The target was a non-specific serine/threonine protein kinase from leotiomyceta, shown here as a sequence that may be one domain of the full protein.

Target sequence: MIAKIARFEWEIPRIEQETKAYQLLQGSGLAPRFLAHIHEEGRIMGFLLEMIEGRSASIEDLGACEIALKKLHRMGSVHGDVNRYNFLITKDGVKLIDFERLQENAGLEAMSKEMRDLRSGLVDESGRGGGFIFHGDDD

Starting binder, 77 residues: MREIKGPEELAEAIREVASGKEKRIPVKLNDNIYIFLRATDDGVSTLAFIFDPSNLPKYLRIVDEFIEEALEELERQ

Folding the sequences together gives this model.
């Protein structure tokens, strides 16, 4: 299991946004399974995810990442932060992570732009990853 | 990924994100504890990532101590 937890109150809205995204994507196969809210002193400060072993995507994974991203778009959302570290290549397929910028009810132009940006996002190594991707196994 | 051993290294990573030199720095404290530093419109976020959260209160105290000491280091500079 992996926990993602705010350490300051001003960070809570980012946790709330991401929690909504995981709940939206529940059952889609696109994301790690959301397990629970994490409370600290009576406030939701974070959430618990099922740990999934995998690696960050690279350009060789473009086709699989396109399929995953198209599925997200068919559900009406854009990811908002497409980079290779937010696509996990796992034995169960491609998983998306880091939904702090996810937008629901996205327009077709936003979806098309995100799809056009995917190739460059998979090549660019400047992003330094999504933070909770499986550092013990990706070494 | 940046492995750190003390709060001075965390303070430097925070400065790099705050100054715009880096947008994101995943920081490793140990095999169970990571801090993901990210530039936002509201400042540098310090979301903690805990693997195997069997003793979450202990791990969060470690994170909070590192962050507190790093912020004190930044104030001295």
């Amino acid at each position: 299991m992996i926990a993602k937890i705010a350490r300051f109150e001003w960070e809570i809205p980012r946790i709330e946004q991401e929690t909504k995204a995981y709940q939206l994507l529940q059952g889609s196969g696109l994301a790690p399974r959301f397990l629970a809210h994490i409370h600290e002193e009576g406030r939701i400060m974070g959430f618990l995810l099922e740990m999934i072993e995998g690696r960050s995507a690279s350009i060789e994974d473009l086709g699989a990442c396109e399929i995953a991203l198209k599925k997200l778009h068919r559900m009406g959302s854009v990811h908002g932060d497409v980079n290779r570290y937010n696509f996990l290549i796992t034995k169960d397929g491609v998983k998306l992570i880091d939904f702090e910028r996810l937008q629901e009810n996205a327009g077709l132009e936003a979806m098309s732009k995100e799809m056009r940006d995917l190739r460059s996002g998979l090549v660019d190594e400047s992003g330094r990853g999504g933070g909770f991707i499986f550092h013990g196994d990706d070494d | 990924m940046r492995e750190i051993k003390g709060p001075e290294e965390l303070a430097e990573a925070i400065r790099e994100v705050a100054s715009g030199k880096e947008k994101r720095i995943p920081v490793k404290l140990n095999d169970n504890i990571y801090i993901f530093l990210r530039a936002t419109d509201d400042g540098v976020s310090t979301l903690a990532f805990i693997f195997d959260p069997s003793n979450l209160p202990k791990y969060l105290r470690i994170v909070d101590e590192f962050i507190e000491e790093a912020l004190e280091e930044l104030e001295r500079q």

Structures and outcomes alike were computed, and the verdict on each variant reflects predicted interface quality, not a measured affinity.

## Step 1: positions 22, 26 and 45

The first substitutions, Glu22Leu + Pro26Leu + Ser45Phe, were made in the starting design, which served as the baseline. Loop residue Glu22 formed a salt bridge with the target's Arg128, and Pro26, on the first strand, packed against the same arginine. Ser45, on the third strand, lay against the target's Trp10 and Glu11.

The triple variant's predicted binding fell far below that of the baseline, which stayed in place. The model gave no reliable placement for the new side chains, so their contacts cannot be read. One plausible factor is that leucine at 22 cannot pair with the positive charge of Arg128.

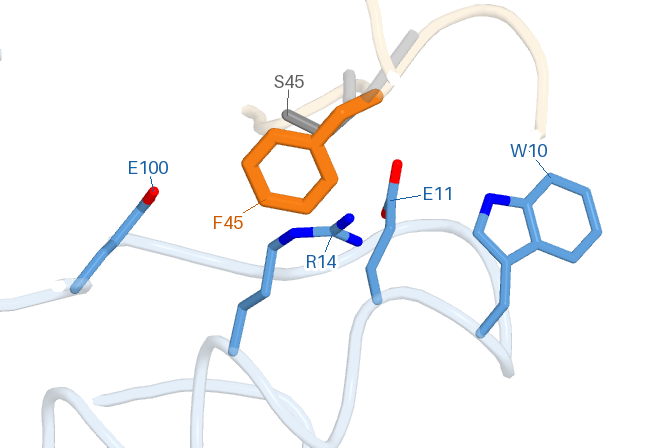
Close-up of Ser45Phe near the target's Trp10, Glu11, Arg14 and Glu100, with the old side chain in gray, the new one in orange and the target's residues in blue. Only one of the repeated predictions is pictured each time, with dashes for its possible hydrogen bonds; the discussion ignores those that don't recur across predictions.

## Step 2: positions 6, 42 and 46

The next set was Gly6Ser + Asp42Glu + Thr46Val. Gly6, in a loop, had no steady contact with the target. Asp42, also in a loop, packed on the target's Trp10 and formed a salt bridge with its Arg14. Thr46, on the third strand, packed on the target's Phe8 and hydrogen-bonded to Glu11 through both backbone and side chain.

With these substitutions introduced, the binder became a tighter one by prediction, and the variant was carried forward as the new baseline. Glu42 kept both of its predecessor's contacts. Val46 gave up the side-chain hydrogen bond but kept the backbone one, paired backbone to backbone with the target's Arg7, and packed on Arg7 and Phe8. A nonpolar side chain probably suits the surface of Phe8, though the three substitutions were not separated.

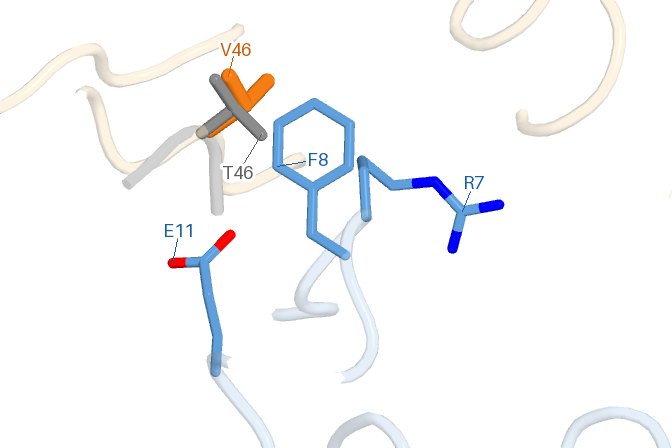
Close-up of Thr46Val beside the target's Arg7, Phe8 and Glu11.

## Step 3: positions 53, 60 and 63

Pro53Glu + Leu60Tyr + Val63Ile came next. Pro53, in a loop, packed on the target's Met1 and Leu48. On the second helix, Leu60 packed on the target's Ile5 and Arg7, and Val63 on Arg7.

Standing of this substitution set against the baseline: far behind it, by prediction. The baseline was kept. No dependable pose emerged, leaving the new contacts unknown. A charged glutamate would be expected to sit poorly against Met1 and Leu48, which may have contributed.

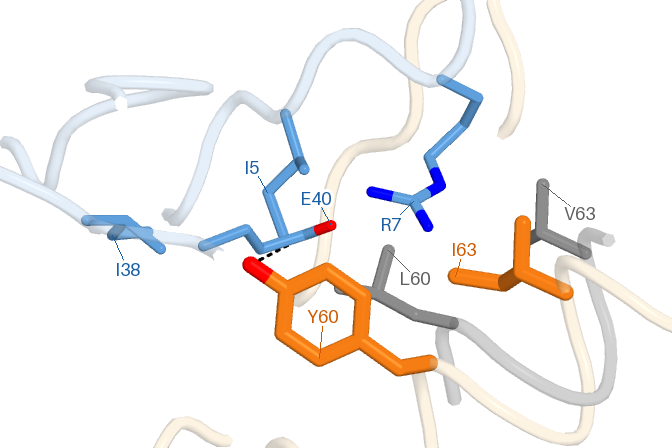
Close-up of Leu60Tyr and Val63Ile near the target's Ile5, Arg7, Ile38 and Glu40.

## Step 4: positions 42, 48 and 50

This step tested Glu42Gln + Ala48Tyr + Ile50Val. Glu42 packed on the target's Trp10 and paired with its Arg14. Ala48 and Ile50, both on the third strand, formed backbone pairs with the target's Ile5 and Ala3 respectively, and Ala48 also packed on Arg7.

In terms of predicted binding, the set was a large step backward, and it was not adopted. Gln42 kept Trp10 but lost the salt bridge. Both strand pairs survived, while Tyr48 packed on Ile5 instead of Arg7. The loss of charge opposite Arg14 is a likely contributor, since neutral glutamine cannot replace it.

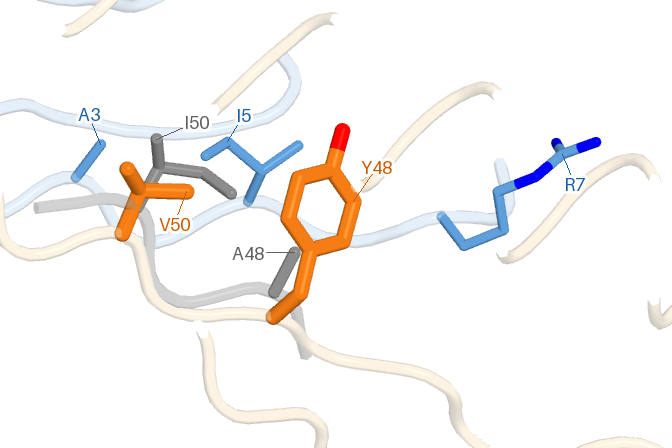
Close-up of Ala48Tyr and Ile50Val near the target's Ala3, Ile5 and Arg7.

## Step 5: positions 24, 48 and 49

Arg24Glu + Ala48Pro + Phe49Asp followed. Arg24, on the first strand, packed on the target's Arg128 and its side chain hydrogen-bonded to the backbone of Gly127. Ala48 paired with the target's Ile5 and packed on Arg7, while the neighboring Phe49 packed on Lys4 and Ile133.

The variant's predicted binding was much poorer than the baseline's, and the baseline stood. Glu24 gained a salt bridge with Arg128, and Pro48 held its predecessor's contacts, but Asp49 made only marginal contact with the target and the whole pose shifted. Replacing a large aromatic ring with a small charged group at 49 probably cost packing.

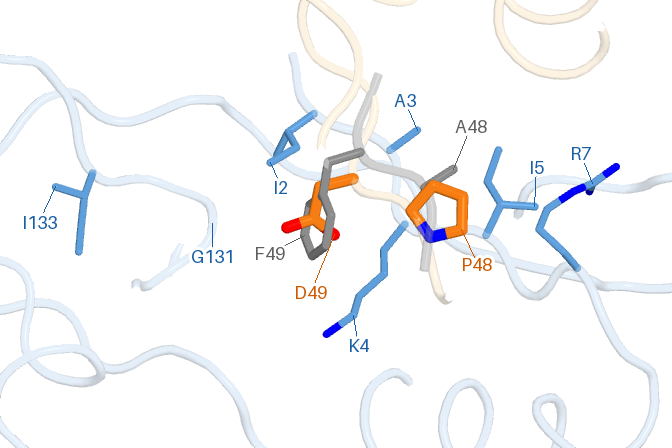
Close-up of Ala48Pro and Phe49Asp near the target's Ile2, Ala3, Lys4, Ile5, Arg7, Gly131 and Ile133.

## Step 6: positions 40, 56 and 64

Three modest substitutions, Thr40Ser + Leu56Val + Asp64Glu, were combined. Thr40, on the second strand, packed on the target's Arg14. On the second helix, Leu56 packed on the target's Ile38 and Asp64 formed a salt bridge with its Arg7.

Once they were introduced, the design became a far weaker binder in the predictions, and the baseline remained. The interface could not be modelled with confidence. Each replacement resembles the original, so the available contacts do not explain the size of the drop.

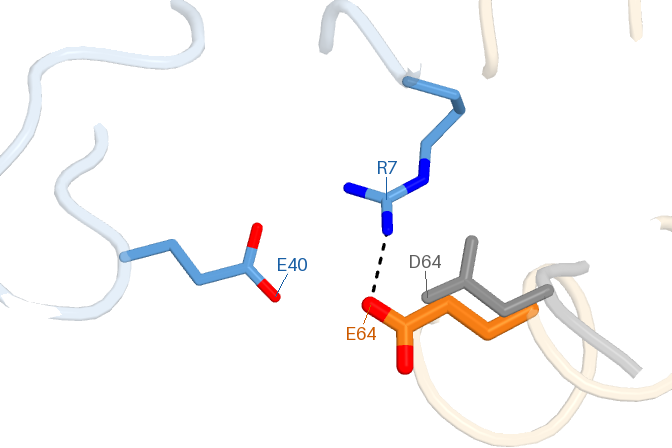
Close-up of Asp64Glu near the target's Arg7 and Glu40.

## Step 7: positions 47, 51 and 60

The set was Leu47Ile + Phe51Asp + Leu60Lys. Leu47, on the third strand, packed on the target's Ala6. Phe51, in the loop that follows, packed on Ile2, Met51 and Ile133 of the target, and Leu60 on its Ile5 and Arg7.

Measured against the baseline, this set was predicted to do far worse, so nothing changed. Ile47 packed on Lys4 as well as Ala6, and Lys60 gained a salt bridge with the target's Glu40 while losing Arg7. Asp51 retained only Met51. A charged side chain probably fits poorly beside the nonpolar Ile2 and Met51.

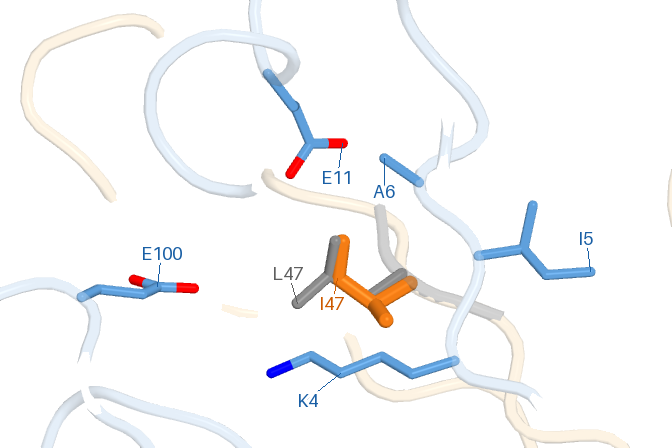
Close-up of Leu47Ile near the target's Lys4, Ile5, Ala6, Glu11 and Glu100.

## Step 8: positions 24, 50 and 56

Arg24Tyr + Ile50Pro + Leu56Val was tried next. Arg24 packed on the target's Arg128 and bonded to the backbone of Gly127, Ile50 paired with the backbone of Ala3, and Leu56 packed on Ile38.

In terms of predicted binding, the set was neither a gain nor a loss, and the baseline was retained. Tyr24 packed on Gly127 and Arg128. Pro50 lost the backbone pair but packed on the target's Ala3 and Ile5, and Val56 had only slight contact with Ile5. Elsewhere, the side chain of the binder's Tyr34 gained hydrogen bonds to the backbones of the target's Gly131 and Ile133, which may have offset the losses.

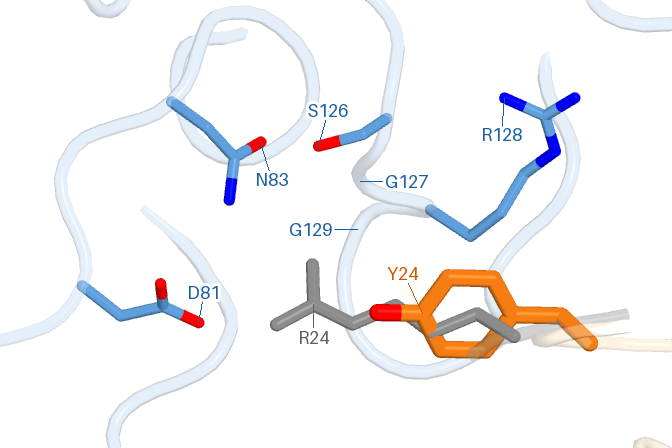
Close-up of Arg24Tyr near the target's Asp81, Asn83, Ser126, Gly127, Arg128 and Gly129.

## Step 9: positions 36, 42 and 64

This step combined Phe36Met + Glu42Arg + Asp64Tyr. Phe36, on the second strand, packed on the target's Gly129 and Phe132. Glu42 packed on Trp10 and paired with Arg14, while Asp64 paired with Arg7.

The variant was predicted to bind far less well than the baseline, which was kept. The pose shifted. Met36 moved to the target's Gly131 and Phe134, and Tyr64 packed on Ile5, Arg7, Ile38 and Met45, with a side-chain hydrogen bond to the backbone of Met45. Arg42, however, now faced the like charge of Arg14, a probable source of repulsion.

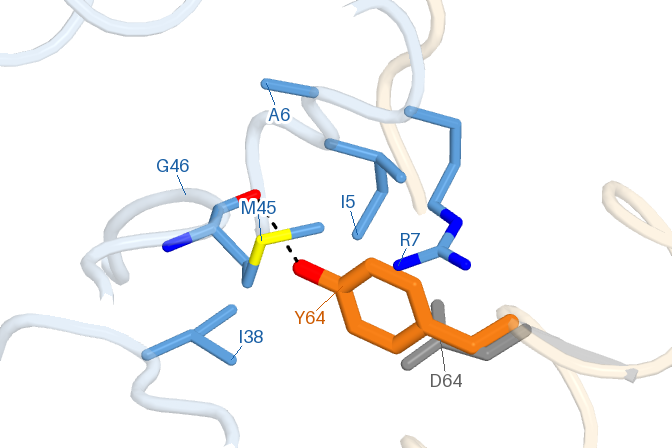
Close-up of Asp64Tyr near the target's Ile5, Arg7, Ile38 and Met45, with the old binder laid onto the new pose.

## Step 10: positions 26, 36 and 46

Pro26Leu + Phe36Leu + Val46Pro was the next set. Pro26 packed on the target's Phe132, and Phe36 on Gly129 and Phe132. Val46 packed on Arg7 and Phe8 and used its backbone to bond with Arg7 and Glu11.

Once introduced, these substitutions made the design neither a tighter nor a weaker binder by prediction, and the baseline did not change. Leu26 kept Phe132, Leu36 had no steady contact, and Pro46 kept only Phe8. Proline has no backbone N–H to offer, which fits the lost hydrogen bonds. Ser45 gained packing on Trp10, but the contacts do not fully explain why the set held level.

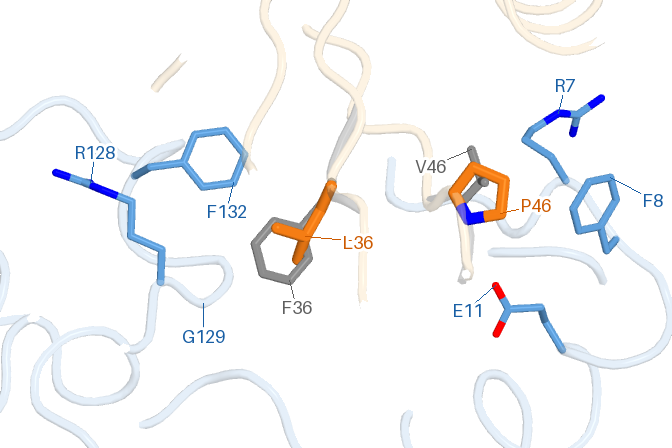
Close-up of Val46Pro and Phe36Leu near the target's Arg7, Phe8, Glu11, Arg128, Gly129 and Phe132.

## Step 11: positions 26, 38 and 42

The substitutions were Pro26Phe + Arg38Leu + Glu42Leu. Pro26 packed on the target's Phe132. Arg38, on the second strand, formed a salt bridge with Glu100 despite lying near the like-charged Arg14, and Glu42 paired with Arg14 and packed on Trp10.

Standing against the baseline: far below it in the predictions, with no change carried forward. Phe26 kept Phe132 and Leu42 kept Trp10, but Leu38 had only a faint contact with Arg14. Two salt bridges had gone, and leucine can restore neither, which probably weighed on the result.

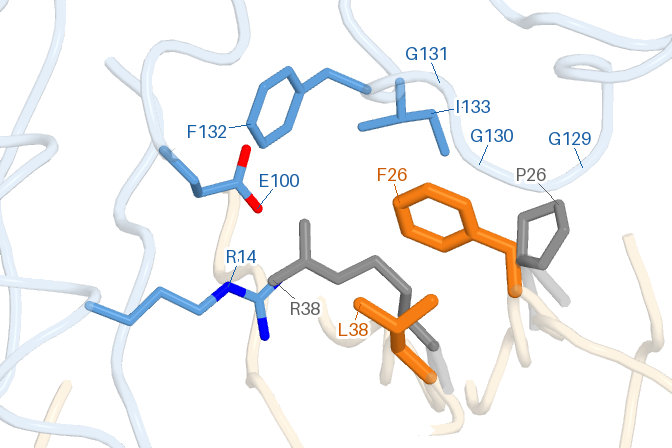
Close-up of Pro26Phe and Arg38Leu near the target's Arg14, Glu100, Gly129, Gly130, Gly131, Phe132 and Ile133.

## Step 12: positions 36, 45 and 49

Phe36Ala + Ser45Arg + Phe49Met was tested. Phe36 packed on the target's Gly129 and Phe132, Ser45 hydrogen-bonded to Glu11, and Phe49 packed on Lys4 and Ile133.

In terms of predicted binding, this was a large step backward from the baseline, which stayed. Ala36 kept only Phe132, and Met49 packed on Ile2 and Lys4. Arg45 packed on Trp10, Glu11 and Arg14 and gained a salt bridge with Glu100, but it also set a like charge close to Arg14. That repulsion, along with the smaller side chain at 36, may have outweighed the gain.

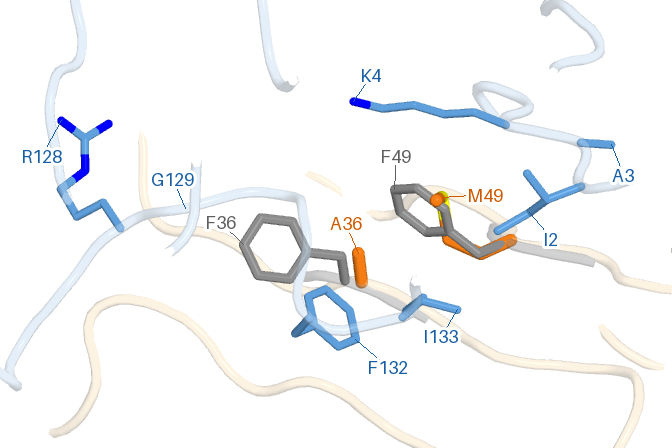
Close-up of Phe49Met and Phe36Ala near the target's Ile2, Lys4, Gly129, Phe132 and Ile133.

## Step 13: positions 34, 42 and 48

Tyr34Val + Glu42Gln + Ala48Leu came next. Tyr34, on the second strand, packed on the target's Ile133. Glu42 paired with Arg14 and packed on Trp10, and Ala48 paired with Ile5 and packed on Arg7.

The variant's predicted binding was plainly worse than the baseline's, and it was set aside. Val34 had no steady contact, and Gln42 kept Trp10 without the salt bridge. Leu48 preserved its predecessor's contacts, yet Leu60 and Val63 of the binder both lost Arg7. The missing charge at 42 is again a likely contributor.

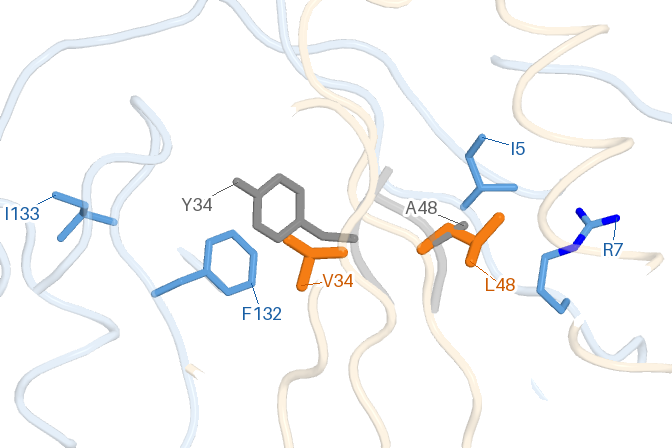
Close-up of Ala48Leu and Tyr34Val near the target's Ile5, Arg7, Phe132 and Ile133.

## Step 14: positions 47, 48 and 49

Three adjacent strand residues changed together: Leu47Ile + Ala48Trp + Phe49Trp. Leu47 packed on the target's Ala6, Ala48 paired with Ile5 and packed on Arg7, and Phe49 packed on Lys4 and Ile133.

Once they were in place, the design became a weaker binder by prediction, and the baseline held. Ile47 packed on Lys4 and Ala6, and Trp49 on Ile2, Lys4 and Phe132. Trp48 kept its backbone pair but lost Arg7, as did the binder's Val46 and Ile67. The bulk of tryptophan at 48 may have disturbed the packing around that arginine.

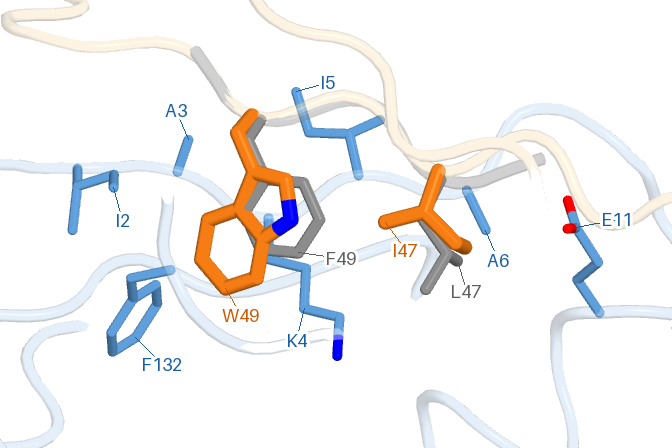
Close-up of Phe49Trp and Leu47Ile near the target's Ile2, Lys4, Ala6 and Phe132.

## Step 15: positions 36, 42 and 45

The set was Phe36Glu + Glu42Phe + Ser45Leu. Phe36 packed on the target's Gly129 and Phe132, Glu42 paired with Arg14 and packed on Trp10, and Ser45 hydrogen-bonded to Glu11.

Set against the baseline, it was predicted to be far inferior and was not kept. Glu36 had little more than a trace of contact with Phe132. Phe42 stayed on Trp10 without the salt bridge, and Leu45 packed on Glu11 without the hydrogen bond. The loss of polar partners for Arg14 and Glu11 probably mattered.

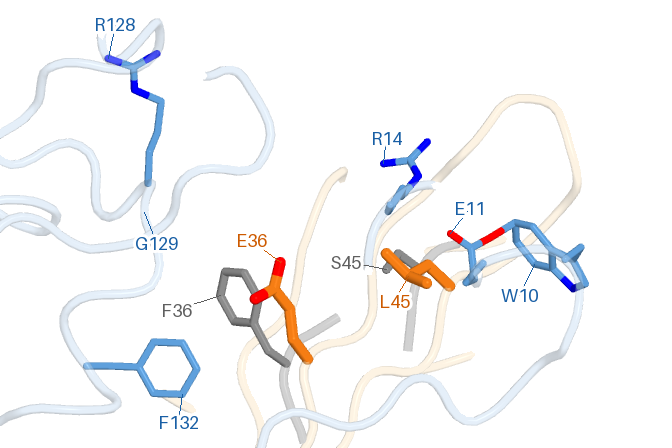
Close-up of Ser45Leu and Phe36Glu near the target's Trp10, Glu11, Arg14, Gly129 and Phe132.

## Step 16: positions 42, 46 and 50

Glu42Thr + Val46Tyr + Ile50Arg followed. Glu42 paired with the target's Arg14 and packed on Trp10. Val46 packed on Arg7 and Phe8, with backbone bonds to Arg7 and Glu11, and Ile50 paired with the backbone of Ala3.

In terms of predicted binding, the set was a severe setback, and the baseline remained. The computed pose was too uncertain to show what the new residues touched. Threonine carries no charge to pair with Arg14, a likely part of the loss.

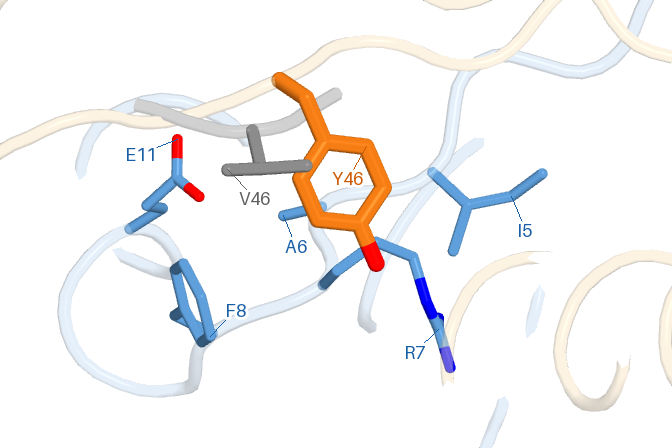
Close-up of Val46Tyr near the target's Arg7, Phe8 and Glu11, with the variant laid onto the earlier design's pose.

## Step 17: positions 1, 38 and 64

This step introduced Met1Lys + Arg38Leu + Asp64Phe. The binder's Met1 packed on the target's Phe132, Arg38 formed a salt bridge with Glu100, and Asp64 formed one with Arg7.

The variant was predicted to bind much more weakly than the baseline, which was retained. Again, the model settled on no trustworthy arrangement. Both Leu38 and Phe64 lack the charge needed to replace the original salt bridges, which may account for part of the drop.

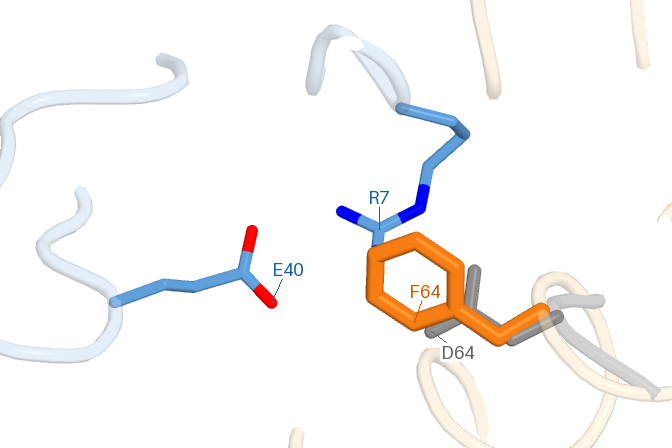
Close-up of Asp64Phe near the target's Arg7 and Glu40, with the variant laid onto the earlier design's pose.

## Step 18: positions 46, 51 and 53

The set was Val46Pro + Phe51Gln + Pro53Val. Val46 packed on the target's Arg7 and Phe8 and made backbone bonds to Arg7 and Glu11. Phe51 packed on Ile2, Met51 and Ile133, and Pro53 on Met1 and Leu48.

Once these were introduced, the design became a tighter binder by prediction and replaced the baseline. Pro46 kept only Phe8, Gln51 kept Ile2 and Met51, and Val53 kept both of its contacts. Ser45 gained packing on Trp10, while Ile67 lost Phe8. The contacts, mostly kept or lost, do not explain the improvement.

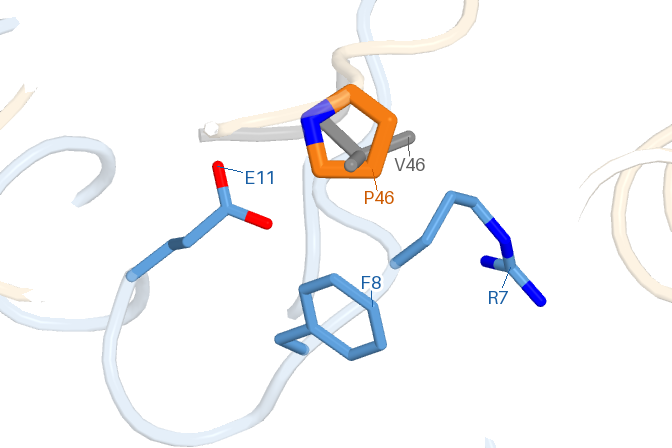
Close-up of Val46Pro near the target's Arg7, Phe8 and Glu11.

## Final design

The variant from step 18 was the best overall, with a predicted standing far better than that of the starting design. It differed by Gly6Ser, Asp42Glu, Thr46Pro, Phe51Gln and Pro53Val.

Final binder: MREIKSPEELAEAIREVASGKEKRIPVKLNDNIYIFLRATDEGVSPLAFIQDVSNLPKYLRIVDEFIEEALEELERQ

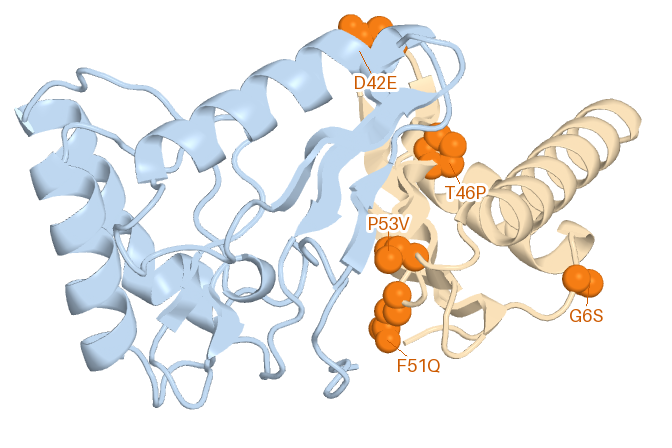
The whole final complex, with the target in pale blue, the binder in pale orange and the side chains that differ from the start as orange spheres.

## What this target wants from a binder

The predictions favor a binder that answers the target's charges. An acidic residue at 42 is the best-supported feature: Asp and Glu both paired with Arg14, and every set that put Gln, Arg, Leu, Phe or Thr there scored worse. Arg38 facing Glu100 and Asp64 facing Arg7 also appear worth keeping, and even Glu at 64 came in a failing set. These substitutions always had company, so their separate costs are unknown.

On the third strand, the predictions favor small Ala48 and aromatic Phe49, which no tested set replaced without loss. Position 46 accepted Val or Pro over Phe8, whereas Tyr arrived in a failing set. Ser45 is best left small and polar, since Phe, Arg and Leu all came in losing sets.

Around the edge, position 51 accepted neutral Gln but not, in the set tried, charged Asp. Position 53 suited Pro or Val, with Glu appearing only in a failure. Leu60 and Val63 supply nonpolar packing on the second helix, and no set that changed them succeeded. Positions 24, 36, 50 and 56 look more forgiving, because Tyr24, Leu36, Pro50 and Val56 each appeared in a set that held level.

The main things to avoid are losing the charge opposite Arg14, placing another positive charge beside it, and putting acidic groups against the target's nonpolar patches. Testing these substitutions singly would show which of them truly drive the predictions.